The target is a putative bacterial acetyltransferase.

Target sequence: MSQQPRIGVDDLTGPDILALLTAHLAEMRAHSPADSMHALDPGALRAPGVTVWSMRDATVLLGCGALKELDAEHGEIKSMRTAPGHTGRGVGAALLAHIINVAQDRGYRRLSLETGAAPYYAPAQRLYERHGFVRCPPFGEYIEDTHSMFFTLAL

Starting minibinder sequence: QRFYLSADQMDELIERMERVAQRMLRREAGGHHDKDDDDDDDDDEEEREYRDFMPILLALLSARPFQ

Predicted starting complex, target first:
């Protein structure tokens, strides 16, 4: 009761955020084909167009979300994840609302995202729809994939 | 310009990242663990691995968005 959770830019130096993002990657890998290939772009290694926010109750990590700049007017939401044991507490909604505000402040005209099509992802799809996101075709370098759904929001 | 990781290379990298992250989390949870005064080399190696892993992790997450 003494503190409210806070959202801030994560400096990516803590083992908790490393663990959360690694678990996120592991889940992505677990749902990928056994013979899949994963591109690693050297320009992305420093990720100058990617910002990560974390939501914390004091020092306890509740979740994270990221925003990648696709171009001067278009951002991509990525890596939205609630920490284990903290689901159902509005963490995703708070992070999403925060990232939308940041995108507006940056002057972006559009936010887009990719998410899973399986029923497991239905809560995330509803979260995006409640914030005005609508279905869209693949964007950027994405191609049509029966395992993926794409959403977009005009700002 | 791009480099590609096979599924096996991804699995190995994820396992290494998980080990480093969990070890560091245990150390923080235990405070200053006083089990061994000679842990300086392990701490330095862990920090270097962390420093190397985070950009790679972000690049891999950027290539295939989640959610």
């Amino acid at each position: 009761m003494s503190q409210q959770p806070r959202i801030g830019v994560d400096d990516l130096t803590g083992p908790d955020i490393l663990a959360l993002l690694t678990a996120h990657l592991a889940e992505m890998r677990a749902h990928s084909p056994a013979d899949s290939m994963h591109a690693l772009d050297p320009g992305a290694l420093r990720a100058p167009g990617v910002t990560v926010w974390s939501m914390r109750d004091a020092t306890v990590l509740l979740g994270c979300g990221a925003l990648k700049e696709l171009d001067a007017e278009h951002g991509e939401i990525k890596s939205m994840r609630t920490a284990p044991g903290h689901t159902g507490r509005g963490v995703g909604a708070a992070l999403l609302a925060h990232i939308i505000n940041v995108a507006q402040d940056r002057g972006y005209r559009r936010l887009s995202l990719e998410t899973g099509a399986a029923p497991y992802y239905a809560p995330a799809q509803r979260l995006y729809e409640r914030h005005g996101f609508v279905r869209c075709p693949p964007f950027g370098e994405y191609i049509e994939d029966t395992h993926s759904m794409f959403f977009t929001l005009a700002l | 310009q791009r480099f590609y990781l096979s599924a096996d290379q991804m699995d190995e990298l994820i396992e290494r990242m998980e080990r480093v992250a969990q070890r560091m989390l245990r150390r923080e949870a235990g405070g200053h663990h006083d089990k061994d005064d000679d842990d300086d080399d392990d701490d330095d190696e862990e920090e270097r691995e962390y420093r190397d892993f985070m950009p790679i992790l972000l690049a891999l997450l950027s290539a295939r968005p989640f959610q």

All structures and changes in binding described here are computational predictions rather than experimental observations.

## Variant 1: L60I

L60I, in the binder's second helix, scores below the starting design. Isoleucine touches target L25 and L40 just as leucine does, but binder L57 loses contact with target T22. Branching nearer the backbone may disturb the helix's fit.

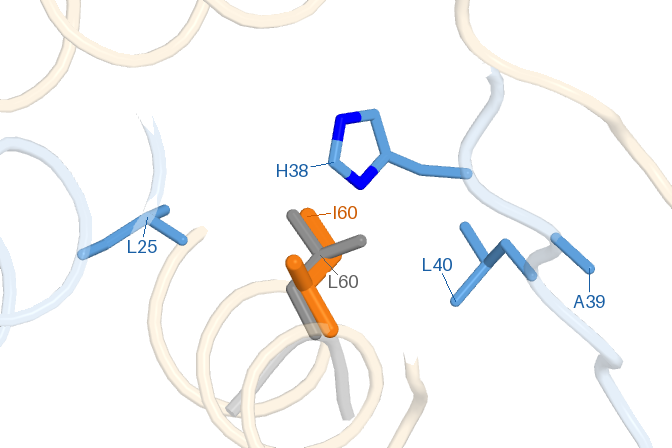
L60I beside target L25 and L40, with the old side chain gray, the new one orange and target residues blue. Only one of the repeated predictions is pictured each time, with dashes for its possible hydrogen bonds; a bond that most other predictions lack is treated as absent in the text.

## Variant 2: F3V/S62M

F3V/S62M is favored over the starting design by the calculation and is carried forward. In the binder's strand, V3 keeps the backbone pairing with target L40 but gives up phenylalanine's contact with P42. In the second helix, serine only grazes target V50, K68 and K78, whereas methionine lies against them and hydrogen-bonds through its backbone to K68. That longer reach plausibly helps, though neither substitution is tested alone.

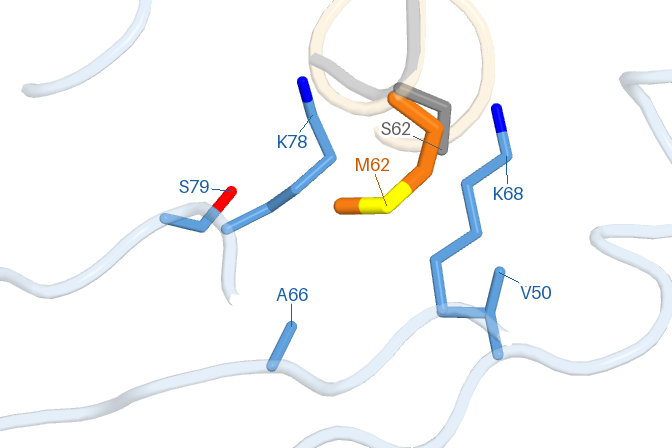
S62M with target V50, K68 and K78.

## Variant 3: I14L

I14L, in the first helix, is inferior by the score to the best design so far. Leucine retains target L25 and A26 but loses R29, and binder L61 slips off target H24. Binder M10 picks up R29 and R2 gains target A39, apparently without making up the difference.

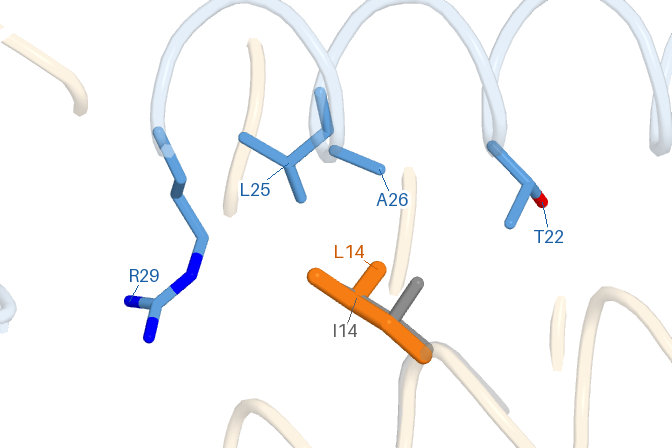
I14L with target L25, A26 and R29.

## Variant 4: Q67L

Q67L, at the binder's C-terminus, is computed to be unfavorable. Glutamine skims target S36 and M37, while leucine skims M28, K78 and E114, so neither is well anchored here. The cost may lie elsewhere, as binder M10 loses target L25 and binder P55 loses target L45.

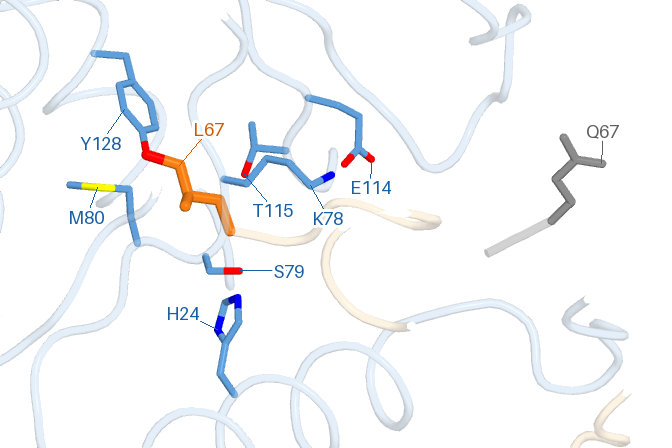
Q67L near target K78 and E114, with the old binder laid onto the new pose.

## Variant 5: A7G/R64N

A7G/R64N scores above the best design so far and replaces it. In the first helix, G7 trades alanine's contacts with target D35 and S36 for a backbone hydrogen bond to R29. In the tail, arginine reaches target E141 and Y142, whereas the shorter asparagine settles against M28, H38 and A39, hydrogen-bonding to the A39 backbone and, through its own backbone, to K78.

Binder F66 also gains a backbone hydrogen bond to target E114, and binder R2 a salt bridge to target D41. A better seated tail is a reasonable explanation, but the two substitutions share the credit.

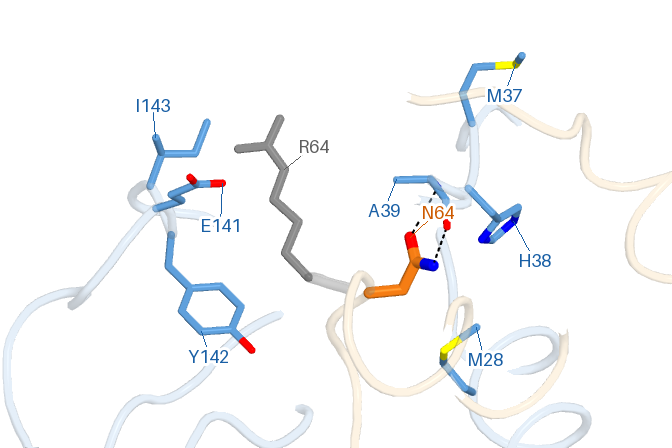
R64N with target M28, H38, A39, E141 and Y142.

## Variant 6: M10L/L25F

M10L/L25F leaves the score essentially unchanged and is not kept. Both sites are in the first helix. Binder L10 holds target L25 and H38 and adds R29, while binder F25 holds target P15 and D16 and adds A19. Extra contact need not improve predicted binding.

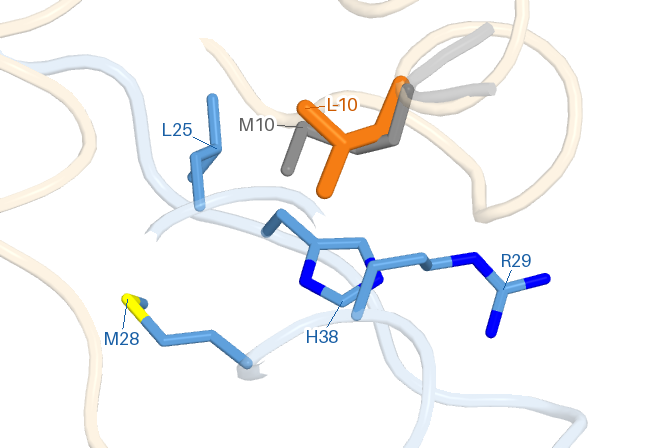
M10L with target L25, R29 and H38.

## Variant 7: Y4R

The calculation strongly disfavors Y4R. Tyrosine in the binder's strand rests on target M37 and A39, which arginine hardly reaches. Binder R2 also loses its salt bridges to target D41 and E141, and binder N64 leaves target M28. A flexible, charged chain seems a poor replacement for a flat ring on this nonpolar patch.

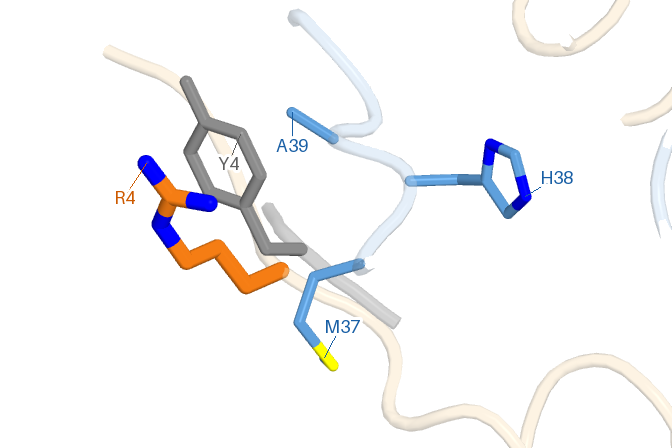
Y4R with target M37, H38 and A39.

## Variant 8: M10V/L61E

M10V/L61E scores far below the best design so far. The shorter V10 no longer reaches target L25 and H38. In the second helix, L61 lies against target L21 and L25; glutamate keeps L21 and hydrogen-bonds to H24 and the L25 backbone. These bonds probably cannot repay the cost of putting a charge among leucines, although the loss at position 10 may matter too.

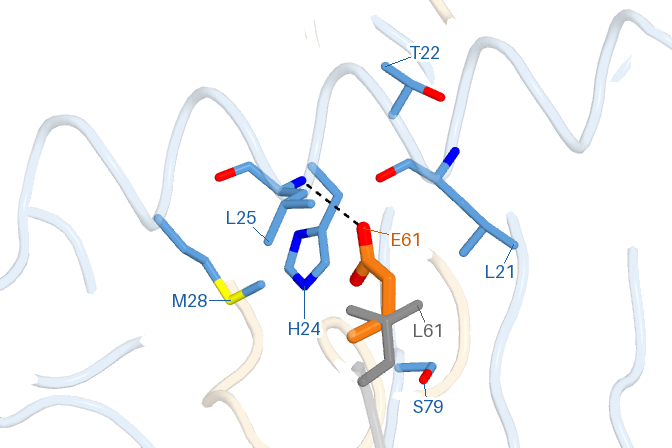
L61E with target L21, H24 and L25.

## Variant 9: L58M

L58M is neutral by the score and is set aside. Methionine, in the second helix, meets target L12 as leucine does, while binder Q67 exchanges contact with target H24 for K78. Either nonpolar chain appears adequate.

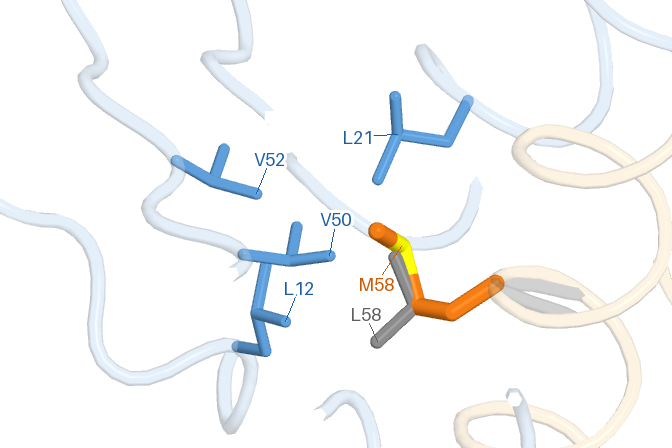
L58M beside target L12.

## Variant 10: I56V/L61E

I56V/L61E, both in the second helix, is computed to be highly unfavorable. V56 contacts target L45 instead of L40, and E61 abandons target L21 and L25, only brushing K78. The whole binder shifts, and its Y50 loses a hydrogen bond to the target T13 backbone. Glutamate at 61 is again a suspect, though again it has a partner.

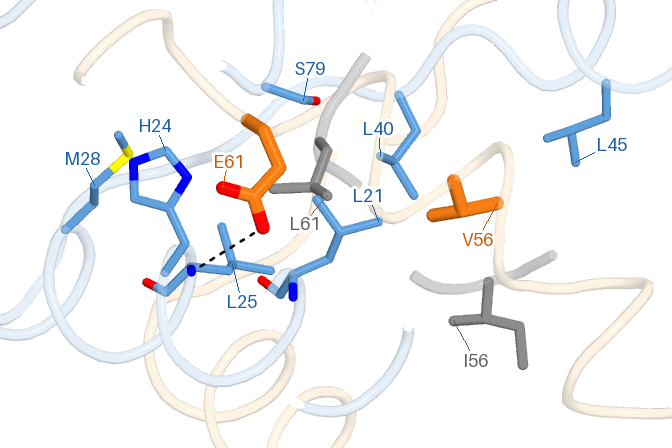
I56V/L61E with target L21, L25, L40 and L45.

## Variant 11: Y50I/L57F

Y50I/L57F is far inferior by the score. Binder Y50, in the second helix, hydrogen-bonds to the backbone of target L12, T13 and G14 and leans on L18. Isoleucine has neither the hydroxyl nor the reach, and makes no lasting contact. Farther along the helix, F57 keeps target L21, T22 and L25 and adds L18. Losing the tyrosine anchor is the likelier cause, but crowding by phenylalanine cannot be excluded.

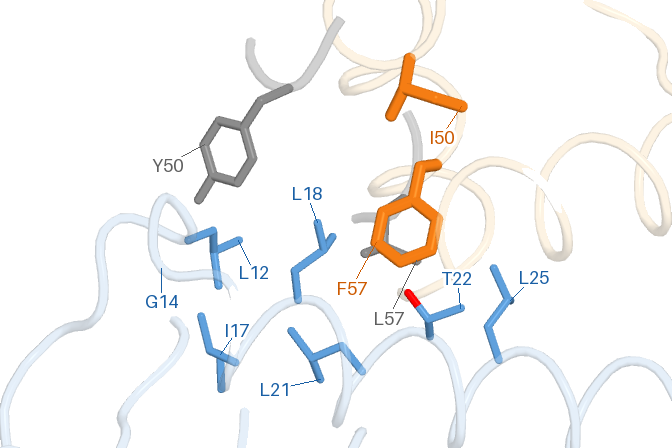
Y50I/L57F with target L12, G14, L18, L21, T22 and L25.

## Variant 12: A59D/L61I

A59D/L61I, also in the second helix, is heavily disfavored by the calculation. Aspartate gives up alanine's contact with target L45, and I61 keeps target L25 but loses L21. Binder M62 and N64 lose their backbone hydrogen bonds to target K68 and K78, respectively. A charge facing nonpolar surface and a differently branched side chain could each unseat this helix.

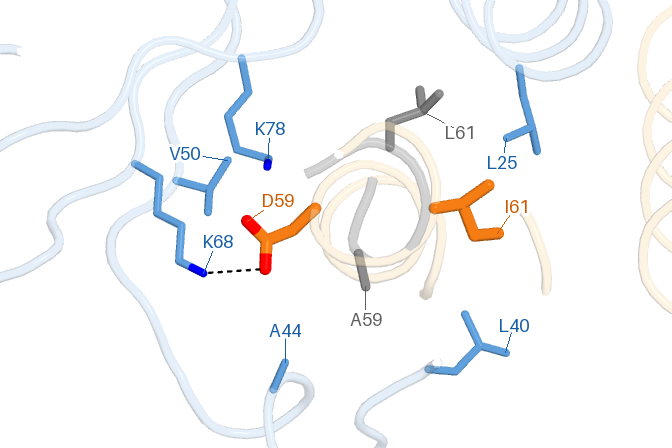
A59D/L61I near target L25, A44, K68 and K78, with the old binder laid onto the new pose.

## Variant 13: Y4H/L61Y

Y4H/L61Y falls far below the best design so far in score. The smaller H4 keeps target M37 but loses A39, and binder R2 loses its salt bridges, as it does with Y4R. Y61 retains target L21 and L25 and adds H24, so its contacts reveal no obvious defect. Its bulk, the weakened strand contacts or both may be responsible.

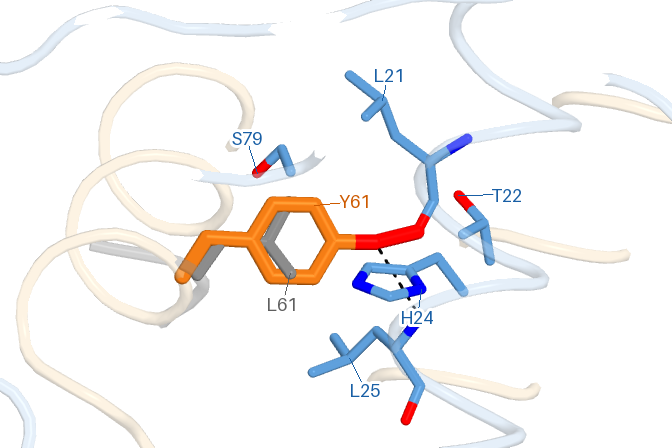
L61Y with target L21, H24 and L25.

## Variant 14: V20L

V20L is superior by the score and becomes the best design so far. Valine, in the first helix, has no consistent contact with the target, whereas the longer leucine reaches target L18. Binder Y50 also comes to rest against target L12. The added length appears to extend the hydrophobic cluster, and leucine's greater helix propensity may help.

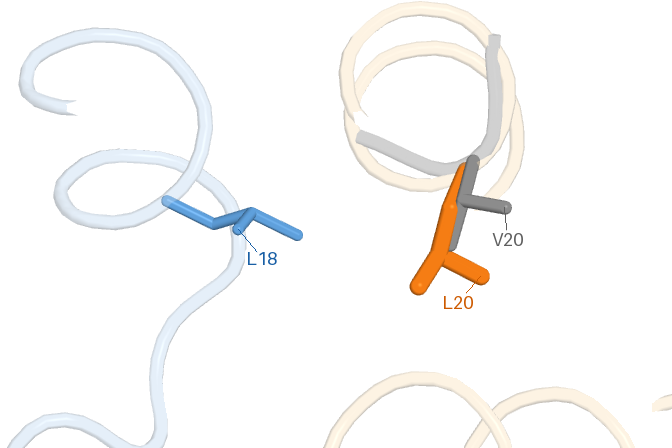
V20L beside target L18.

## Variant 15: L58Y/N64V

L58Y/N64V is computed to be very unfavorable. Y58 keeps target L12 and adds V50, but V64 retains only target M28, losing H38, A39 and the hydrogen bonds to A39 and K78. Binder A59, M62 and A63 also shed contacts. Removing asparagine's amide probably loosens the tail, though the bulky tyrosine may displace the helix as well.

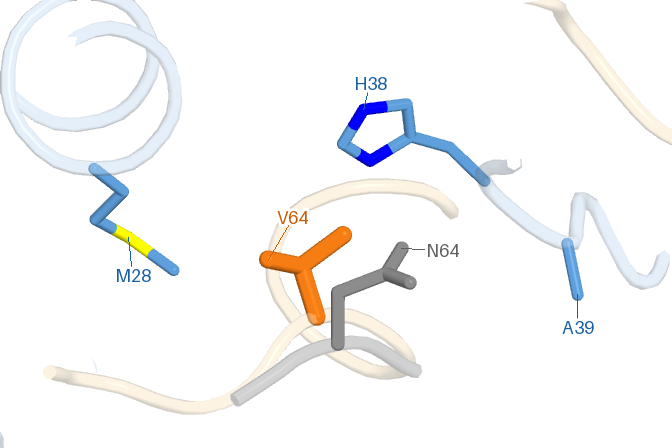
N64V with target M28, H38 and A39.

## Variant 16: E28Q/Q67N

E28Q/Q67N scores about level with the best design so far and is not adopted. Binder Q28, in the first helix, touches target P15 just as glutamate does. By now Q67 has hydrogen bonds to target H24, S79 and E114, and the shorter asparagine keeps only its bond to the S79 backbone and its contact with K78. The contacts do not explain why these losses cost so little.

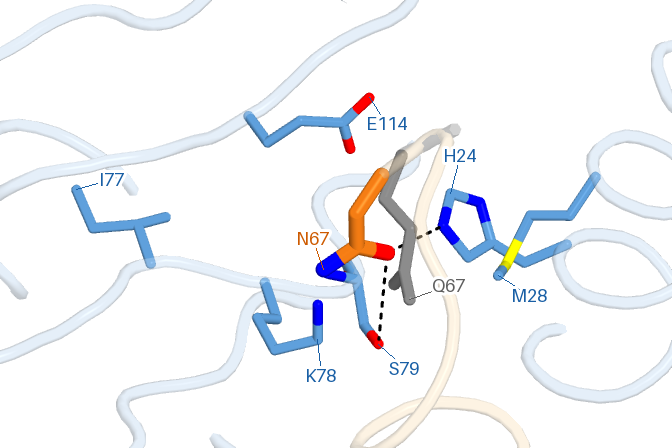
Q67N with target H24, K78, S79 and E114.

## What the target wants

The best design overall is variant 14, which carries F3V/A7G/V20L/S62M/R64N. It scores far above the starting design, and its interface is predicted with confidence.

Final sequence: QRVYLSGDQMDELIERMERLAQRMLRREAGGHHDKDDDDDDDDDEEEREYRDFMPILLALLMANPFQ

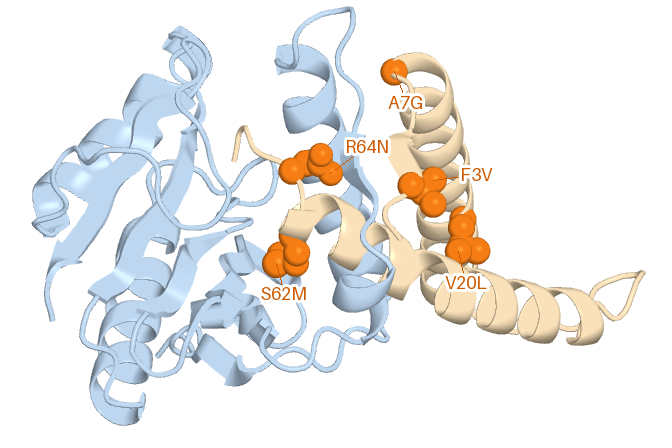
The final complex, with the target pale blue, the binder pale orange and the side chains that differ from the start as orange spheres.

The predictions favor a binder whose helices cover the target's nonpolar surface around L12, L18, L21 and L25. On the binder, that means isoleucine at 14, leucine at 20, 57, 60 and 61, and leucine or methionine at 58 and probably 10. Shape matters, since even swapping leucine and isoleucine at 14 or 60 lowers the score.

Around this core, the calculation favors a binder strand paired with target H38 and L40, with Y4 over target M37 and A39. The best design also uses Y50 to bond to the target backbone from L12 to G14, a long nonpolar M62 to reach target V50, K68 and K78, and a short polar N64 to bond to target A39. Support for these three comes from paired substitutions, so it is less direct.

The predictions argue against arginine at binder position 4 and, less cleanly, against acidic residues at 59 or 61, a short side chain at 10, or replacing Y50 or N64 with aliphatic residues. Every variant that replaces L61 scores far lower, though each carries a second substitution. Binder positions 25 and 28 appear more forgiving, as does 67 if it stays polar.